Designing a minibinder for an Aquiflexum DUF2147 protein

The target is a DUF2147 domain-containing protein from Aquiflexum.

Target sequence: MKTLTMISIFLLSSISLKAQESILGHWNTGQENTVIEIKETDGKMEGRIISSDHPKAPLGKLILKELRREENLLKGKLYSPKFDKWFDASFSQQSNDCEVTIKVGWVERKVNWTKLQ

Starting binder sequence: NNFSFSEVDELAFYLENFEALLEEYVARNGASEEEIEELKKEFKRLLEEYPSPEEAFEEFKKFLAR

Modelled complex:
């Protein structure tokens, strides 16, 4: 008449999901303190200028689109307001730094963006 | 007023200038495809060596003039 106490081996799912660093947020591009906000809207990740020290910066302008993850990189297109053109870009984030690789014709250029806050 | 927020704009500008200069050079002096590729490699090297595309382009003009 004794109740069998079941010893459950419950896995401590110490799924401490590694806090996956997110590309979403505010990024300082370094030039003129121009800040890009990357956010998800209607299931799409897009980036827009939200502030700049340049008095003619096109605030709210879409400058990152078609962001998609391919292997270990985020890829997309970066807009140049000066040239009115989109360039292929890839994004490699490490903590609060993002190495942005941009293809311009037959040349690649790497720049660093810094996440704010 | 032209707005620029990244080195992409500067690079694109000087890459266009490079291609125009190269086209003028070829028209004036002639160049094989191999020579054209070596000139492109030289500009690419200068882009890596100098702090800005402007400085790399000025050095390339000096290279062509030698």
């Amino acid at each position: 008449m004794k109740t069998l106490t079941m010893i459950s081996i419950f896995l401590l799912s110490s799924i401490s999901l590694k806090a996956q660093e997110s590309i979403l947020g505010h990024w300082n591009t370094g030039q003129e303190n121009t800040v890009i906000e990357i956010k998800e809207t209607d299931g799409k990740m897009e980036g827009r200028i939200i502030s700049s020290d340049h008095p003619k910066a096109p605030l709210g302008k879409l400058i990152l689109k078609e962001l998609r993850r391919e292997e270990n990189l985020l890829k997309g297109k970066l807009y140049s307001p000066k040239f009115d053109k989109w360039f292929d870009a890839s994004f490699s984030q490490q903590s609060n730094d993002c190495e942005v690789t941009i293809k311009v014709g037959w040349v690649e250029r790497k720049v660093n963006w810094t996440k704010l806050q | 007023n032209n707005f620029s927020f990244s080195e992409v704009d500067e690079l694109a500008f000087y890459l266009e200038n490079f291609e125009a200069l190269l086209e003028e050079y070829v028209a004036r002096n002639g160049a094989s495809e191999e020579e054209i590729e070596e000139l492109k490699k030289e500009f690419k090297r200068l882009l890596e060596e100098y702090p800005s595309p402007e400085e790399a382009f000025e050095e390339f003009k000096k290279f062509l003039a030698r």

Every structure and binding outcome here is computed, and none comes from a measurement.

1. What does F3Y do to a binder loop residue that lies against target T34, I49, H54, A57 and P58? Prediction: Affinity is expected to match that of the start, so the change is not kept. The tyrosine hydrogen-bonds to T34 and trades I49 for target P81, apparently an even exchange.

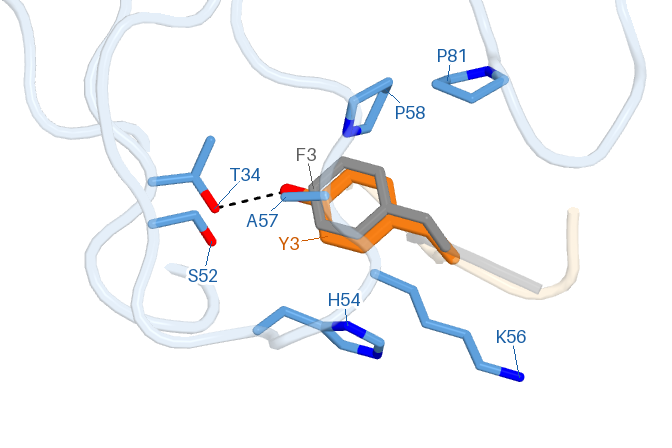
F3Y, with the old side chain gray and the new one orange, among blue target residues including T34, H54, P58 and P81. Only one of the repeated predictions is pictured each time, with dashes for its possible hydrogen bonds; the discussion ignores those that don't recur across predictions.

2. Binder L47, in helix 2, touches target V107 and hydrogen-bonds through its backbone to R109. How does L47R fare? Prediction: It is expected to reduce affinity sharply and is dropped. No reliable binding arrangement emerges, perhaps because arginine brings positive charge beside nonpolar V107 and positive R109.

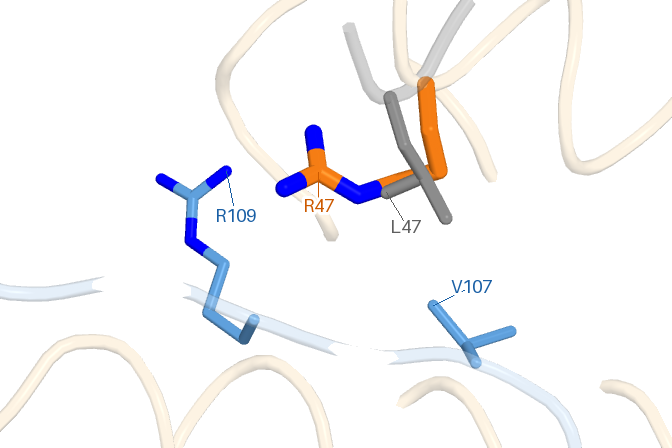
L47R beside target V107 and R109.

3. What if N1D and P51I alter binder loop residues that graze target K56 and R109, respectively? Prediction: Expected affinity hardly moves. D1 finds no stable partner, I51 still only brushes R109, and binder P53 loses its packing there. Both changed positions seem peripheral.

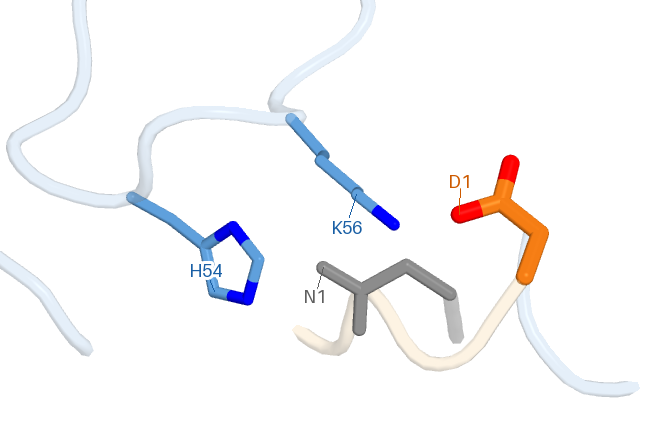
N1D near target H54 and K56.

4. Binder P53, in helix 3, rests on target R109. Does P53Q matter? Prediction: It is expected to leave affinity much the same. Glutamine scarcely reaches R109 and binder L47 loses its bond there, while new hydrogen bonds from binder N1 and F3 to the target backbone may compensate.

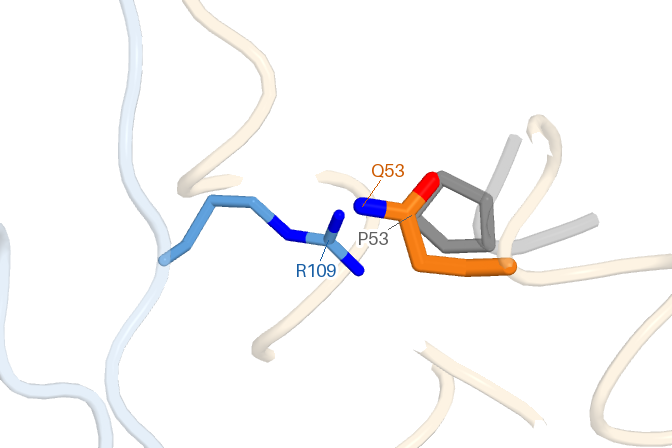
P53Q with target R109.

5. Binder N1 grazes target K56, while D9 in helix 1 hydrogen-bonds to target S80 and touches K82. What follows from N1H with D9Y? Prediction: The pair is expected to reduce affinity. H1 stays marginal. Y9 contacts target K82 and F83 but lacks the S80 bond, and binder E7 loses its salt bridge to target R109. A bulky ring may fit this polar spot poorly, though neither change is tested alone.

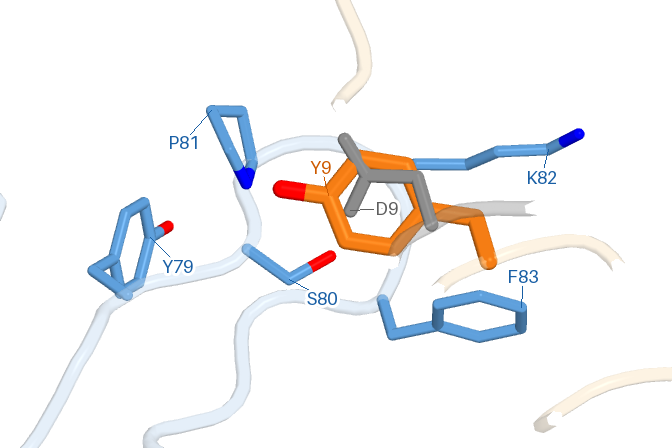
D9Y facing target S80, K82 and F83.

6. How does P51W affect a binder loop position that only brushes target R109? Prediction: No real shift in affinity is expected. Even tryptophan makes just a glancing contact, so its large surface probably goes unused.

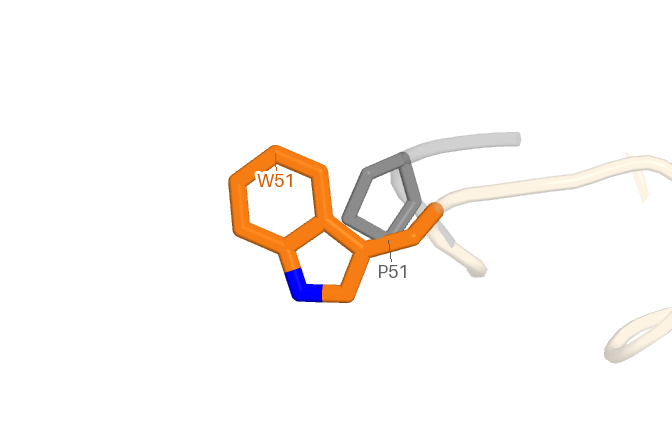
P51W, with no target residue near enough to draw.

7. In binder helix 1, L11 meets target V104, V107 and R109, and L15 meets V104, W106 and V107. What comes of L11N with L15I? Prediction: Together they are expected to reduce affinity greatly. The binder can no longer be placed with confidence. Polar asparagine may spoil hydrophobic packing, and beta-branched isoleucine may suit the helix less well, but their effects cannot be separated.

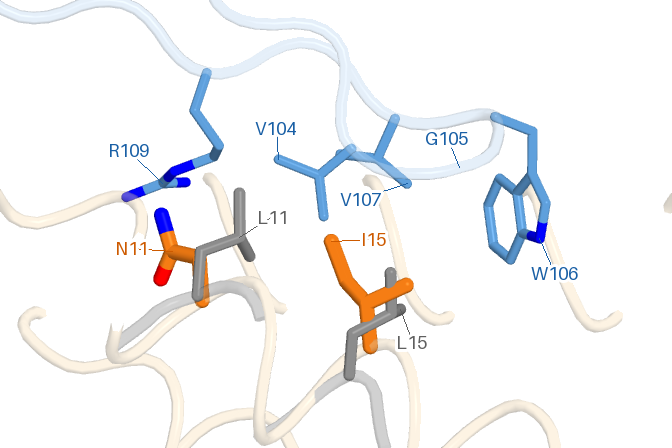
L11N and L15I beside target V104, W106, V107 and R109.

8. Binder E7, in helix 1, forms a salt bridge with target R109 and touches V111. What is the effect of E7N? Prediction: Affinity is expected to hold steady. Asparagine keeps the V111 contact without the salt bridge, suggesting that this charge pair is dispensable.

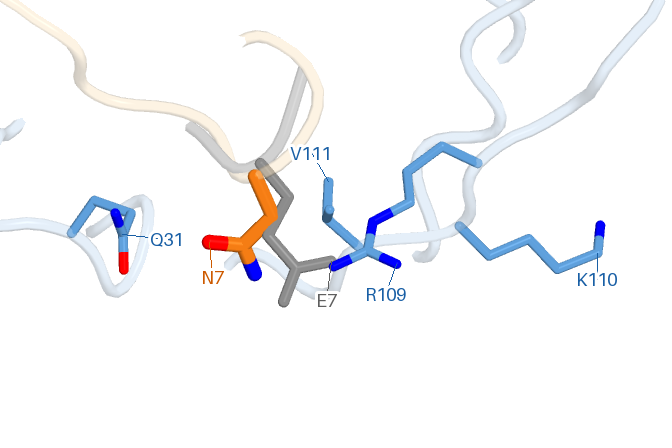
E7N near target Q31, R109 and V111.

9. What happens when D9N removes the charge from the binder residue that bonds to target S80 and leans on K82? Prediction: Modelled affinity stays about level. Asparagine retains both contacts and adds target F83. Taken with variant 5, this suggests that a compact hydrogen-bonding side chain matters more here than charge.

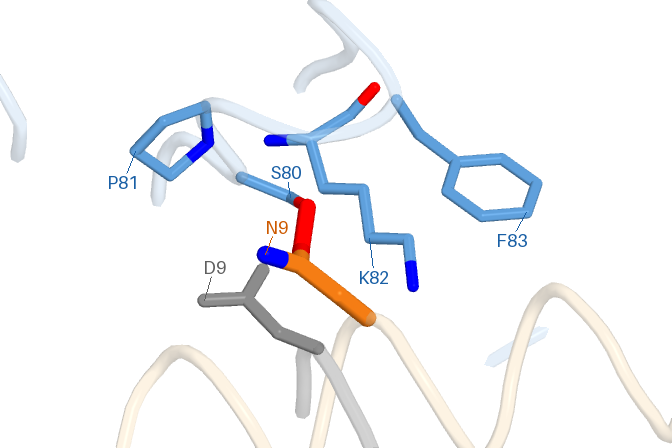
D9N with target S80, P81, K82 and F83.

10. Binder L11 sits against target V104, V107 and R109. How does the larger side chain of L11F compare? Prediction: The change is expected to reduce affinity. Phenylalanine keeps V107 and R109 but loses V104, and binder V8 parts from target F87. Although hydrophobic, the rigid ring probably disturbs how the helix sits.

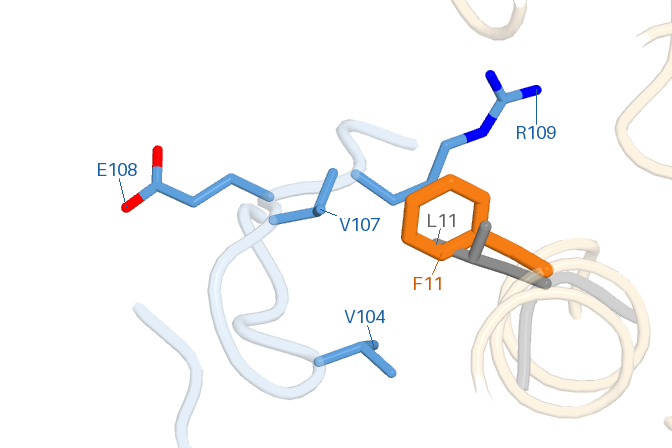
L11F against target V104, V107, E108 and R109.

11. And L11D, at the same binder position facing target V104, V107 and R109? Prediction: This variant is also expected to reduce affinity, and its placement on the target is uncertain. Any attraction to R109 probably fails to repay the cost of putting a charge against valines.

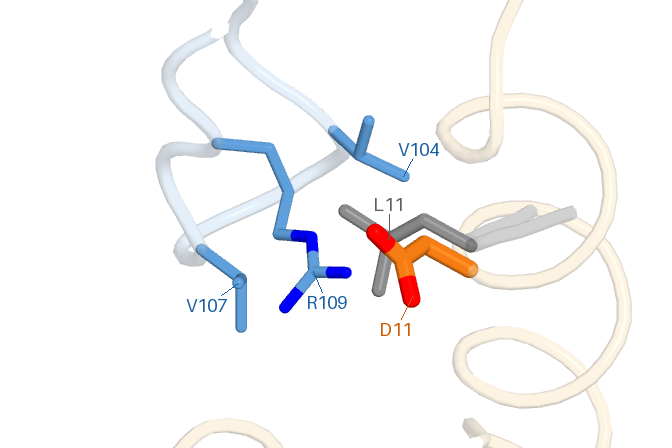
L11D near target V104, V107 and R109.

12. Binder F3 covers the target patch around I49 and P58, and binder E7 meets target R109 and V111. What do F3Y and E7D do together? Prediction: Expected affinity is little changed. D7 keeps the salt bridge, while Y3 leaves the patch and merely grazes target Q31. Aromatic packing at position 3 may therefore be optional.

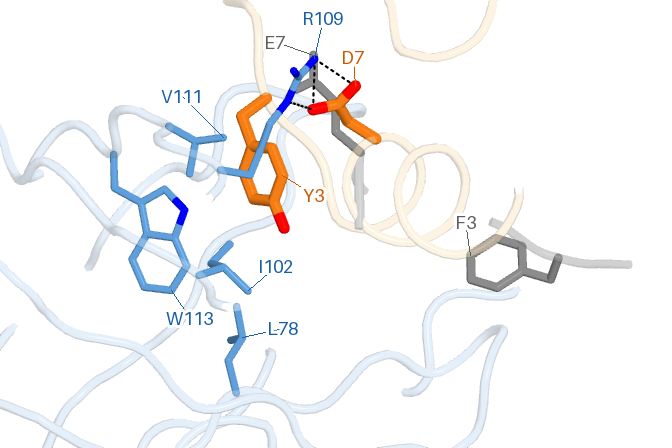
F3Y and E7D, with the old binder overlaid on the new pose, near target L78, I102, R109, V111 and W113.

13. Binder S6, in helix 1, hydrogen-bonds through its backbone to target Q31. What does S6Y bring? Prediction: Affinity is expected to be similar, and the start remains the best design so far. The bond fades to a light touch, and binder F5 loses target I63 and P81. The contacts do not explain why these losses are tolerated.

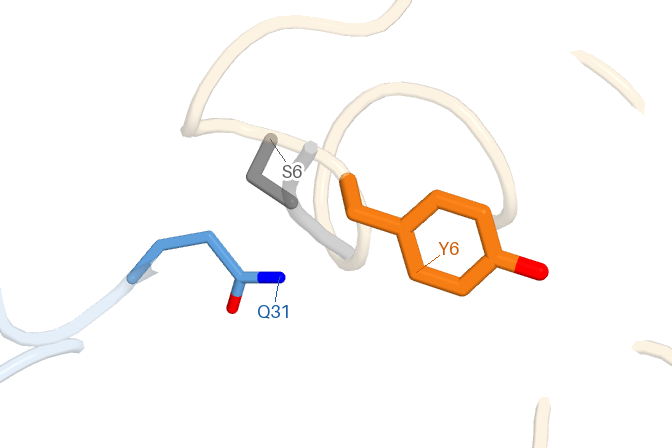
S6Y near target Q31, with the old binder overlaid on the new pose.

14. Binder A12, in helix 1, touches target F83. How does A12V fare? Prediction: It is expected to enhance affinity and is carried forward. Valine keeps F83 and also reaches target F87 and V104, probably filling hydrophobic space that alanine leaves open.

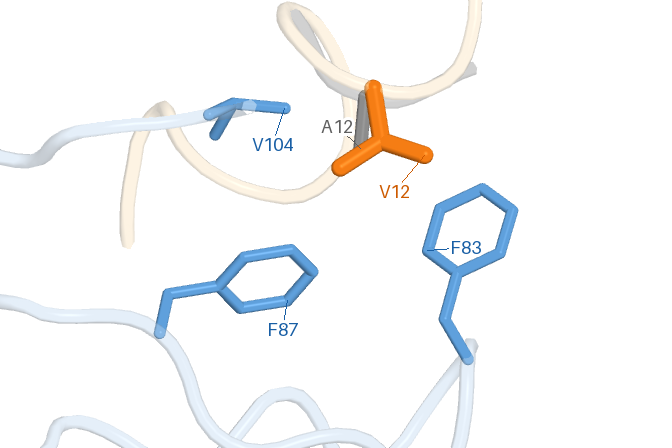
A12V among target F83, F87 and V104.

15. In the same binder helix, F13 skims target F83, and L15 lies on target V104, W106 and V107. What results from adding F13E and L15K? Prediction: The pair is expected to enhance affinity greatly over the best design so far, and both changes are kept. E13 forms a salt bridge with target K82, while K15 holds V104 and V107, presumably through its hydrocarbon stem. Binder S4 and S6 also gain hydrogen bonds to target Q31. Swapping an underused ring for a charge pair plausibly helps, but neither change can be credited alone.

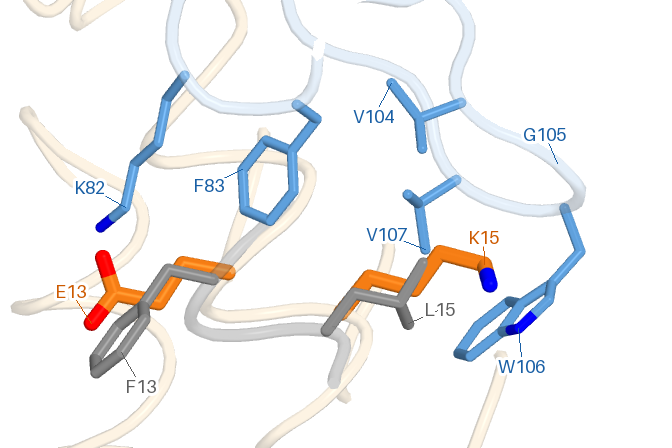
F13E and L15K with target K82, F83, V104, W106 and V107.

16. The backbone of binder loop residue S4 now bonds to target Q31. Does S4Y make a difference? Prediction: Essentially none is expected in affinity, so serine stays. Tyrosine preserves the bond and reaches target K82, but binder F5 loses target W113, possibly offsetting the gain.

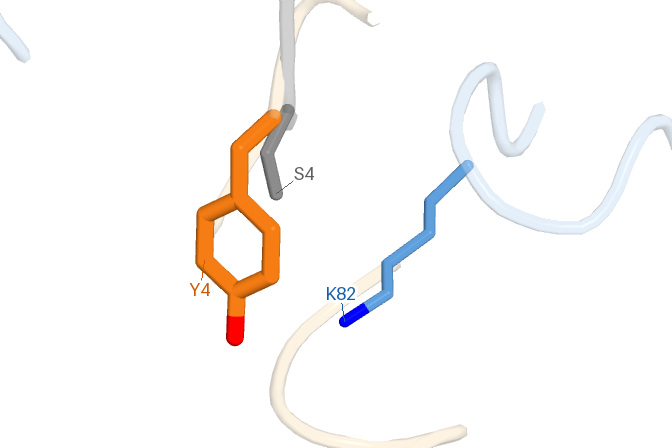
S4Y beside target K82.

17. Binder K15 contacts target V104 and V107, and K44 in helix 2 contacts target W106. What about K15H with K44E? Prediction: These changes are expected to reduce affinity steeply, and neither is kept. H15 keeps both valines and adds W106, which E44 now hardly reaches. Binder S4 and S6 lose hydrogen bonds to target Q31, although binder F5 and E7 regain contacts. Losing the lysines' long stems or positive charges may be costly, but either position could be responsible.

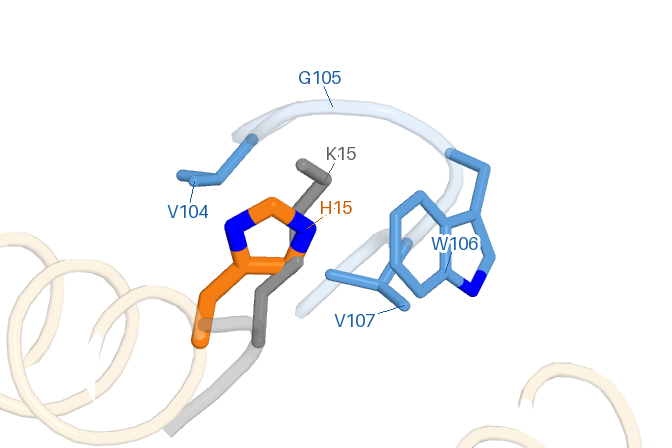
K15H against target V104, W106 and V107.

18. Binder F3 now rests on target I49, H54, A57, P58 and P81. What does F3E do? Prediction: The change is expected to enhance affinity and is kept. Glutamate retains P58 and forms a salt bridge with target K61. Binder S4 leaves target Q31 for H54 and K56, bonding to K56 backbone to backbone. These interactions seem to outweigh the lost ring packing, and the charge pair is one that tyrosine cannot offer.

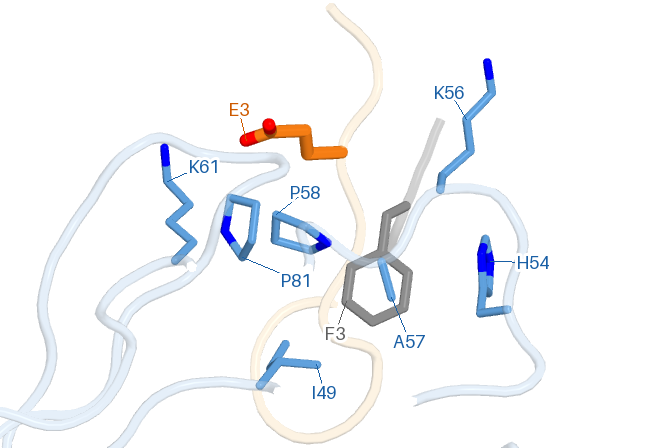
F3E near target H54, K56, P58 and K61.

The best design overall carries F3E, A12V, F13E and L15K, which together are expected to enhance affinity greatly over the start.

Final binder sequence: NNESFSEVDELVEYKENFEALLEEYVARNGASEEEIEELKKEFKRLLEEYPSPEEAFEEFKKFLAR

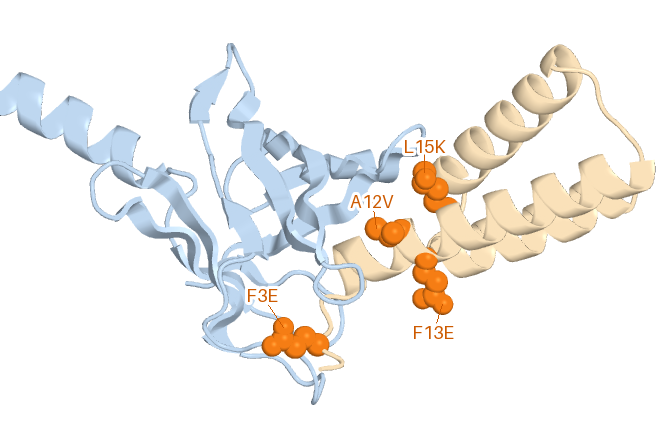
The final complex, with the target pale blue, the binder pale orange and the side chains that differ from the start as orange spheres.

The predictions favor a binder whose helix 1 presents a closely fitted aliphatic face: V8 against target L78, F87 and I102, L11 against target V104 and V107, and V12 against target F83, F87 and V104. Binder F5 extends this face onto target I36, I49 and I63. Binder K15, F18, F43 and K44 gather around target W106, with binder L47 on neighboring V107.

Around that core, the predictions favor matched polar groups: glutamates at binder positions 3 and 13 for target K61 and K82, and aspartate or asparagine at 9 for target S80. Support for E13, K15 and K44 comes only from paired changes. The predictions argue against a ring or an acid at 11, arginine at 47 and, less certainly, a bulky residue at 9. The changes tried at binder positions 1, 4, 6, 7, 51 and 53 offer no expected gain.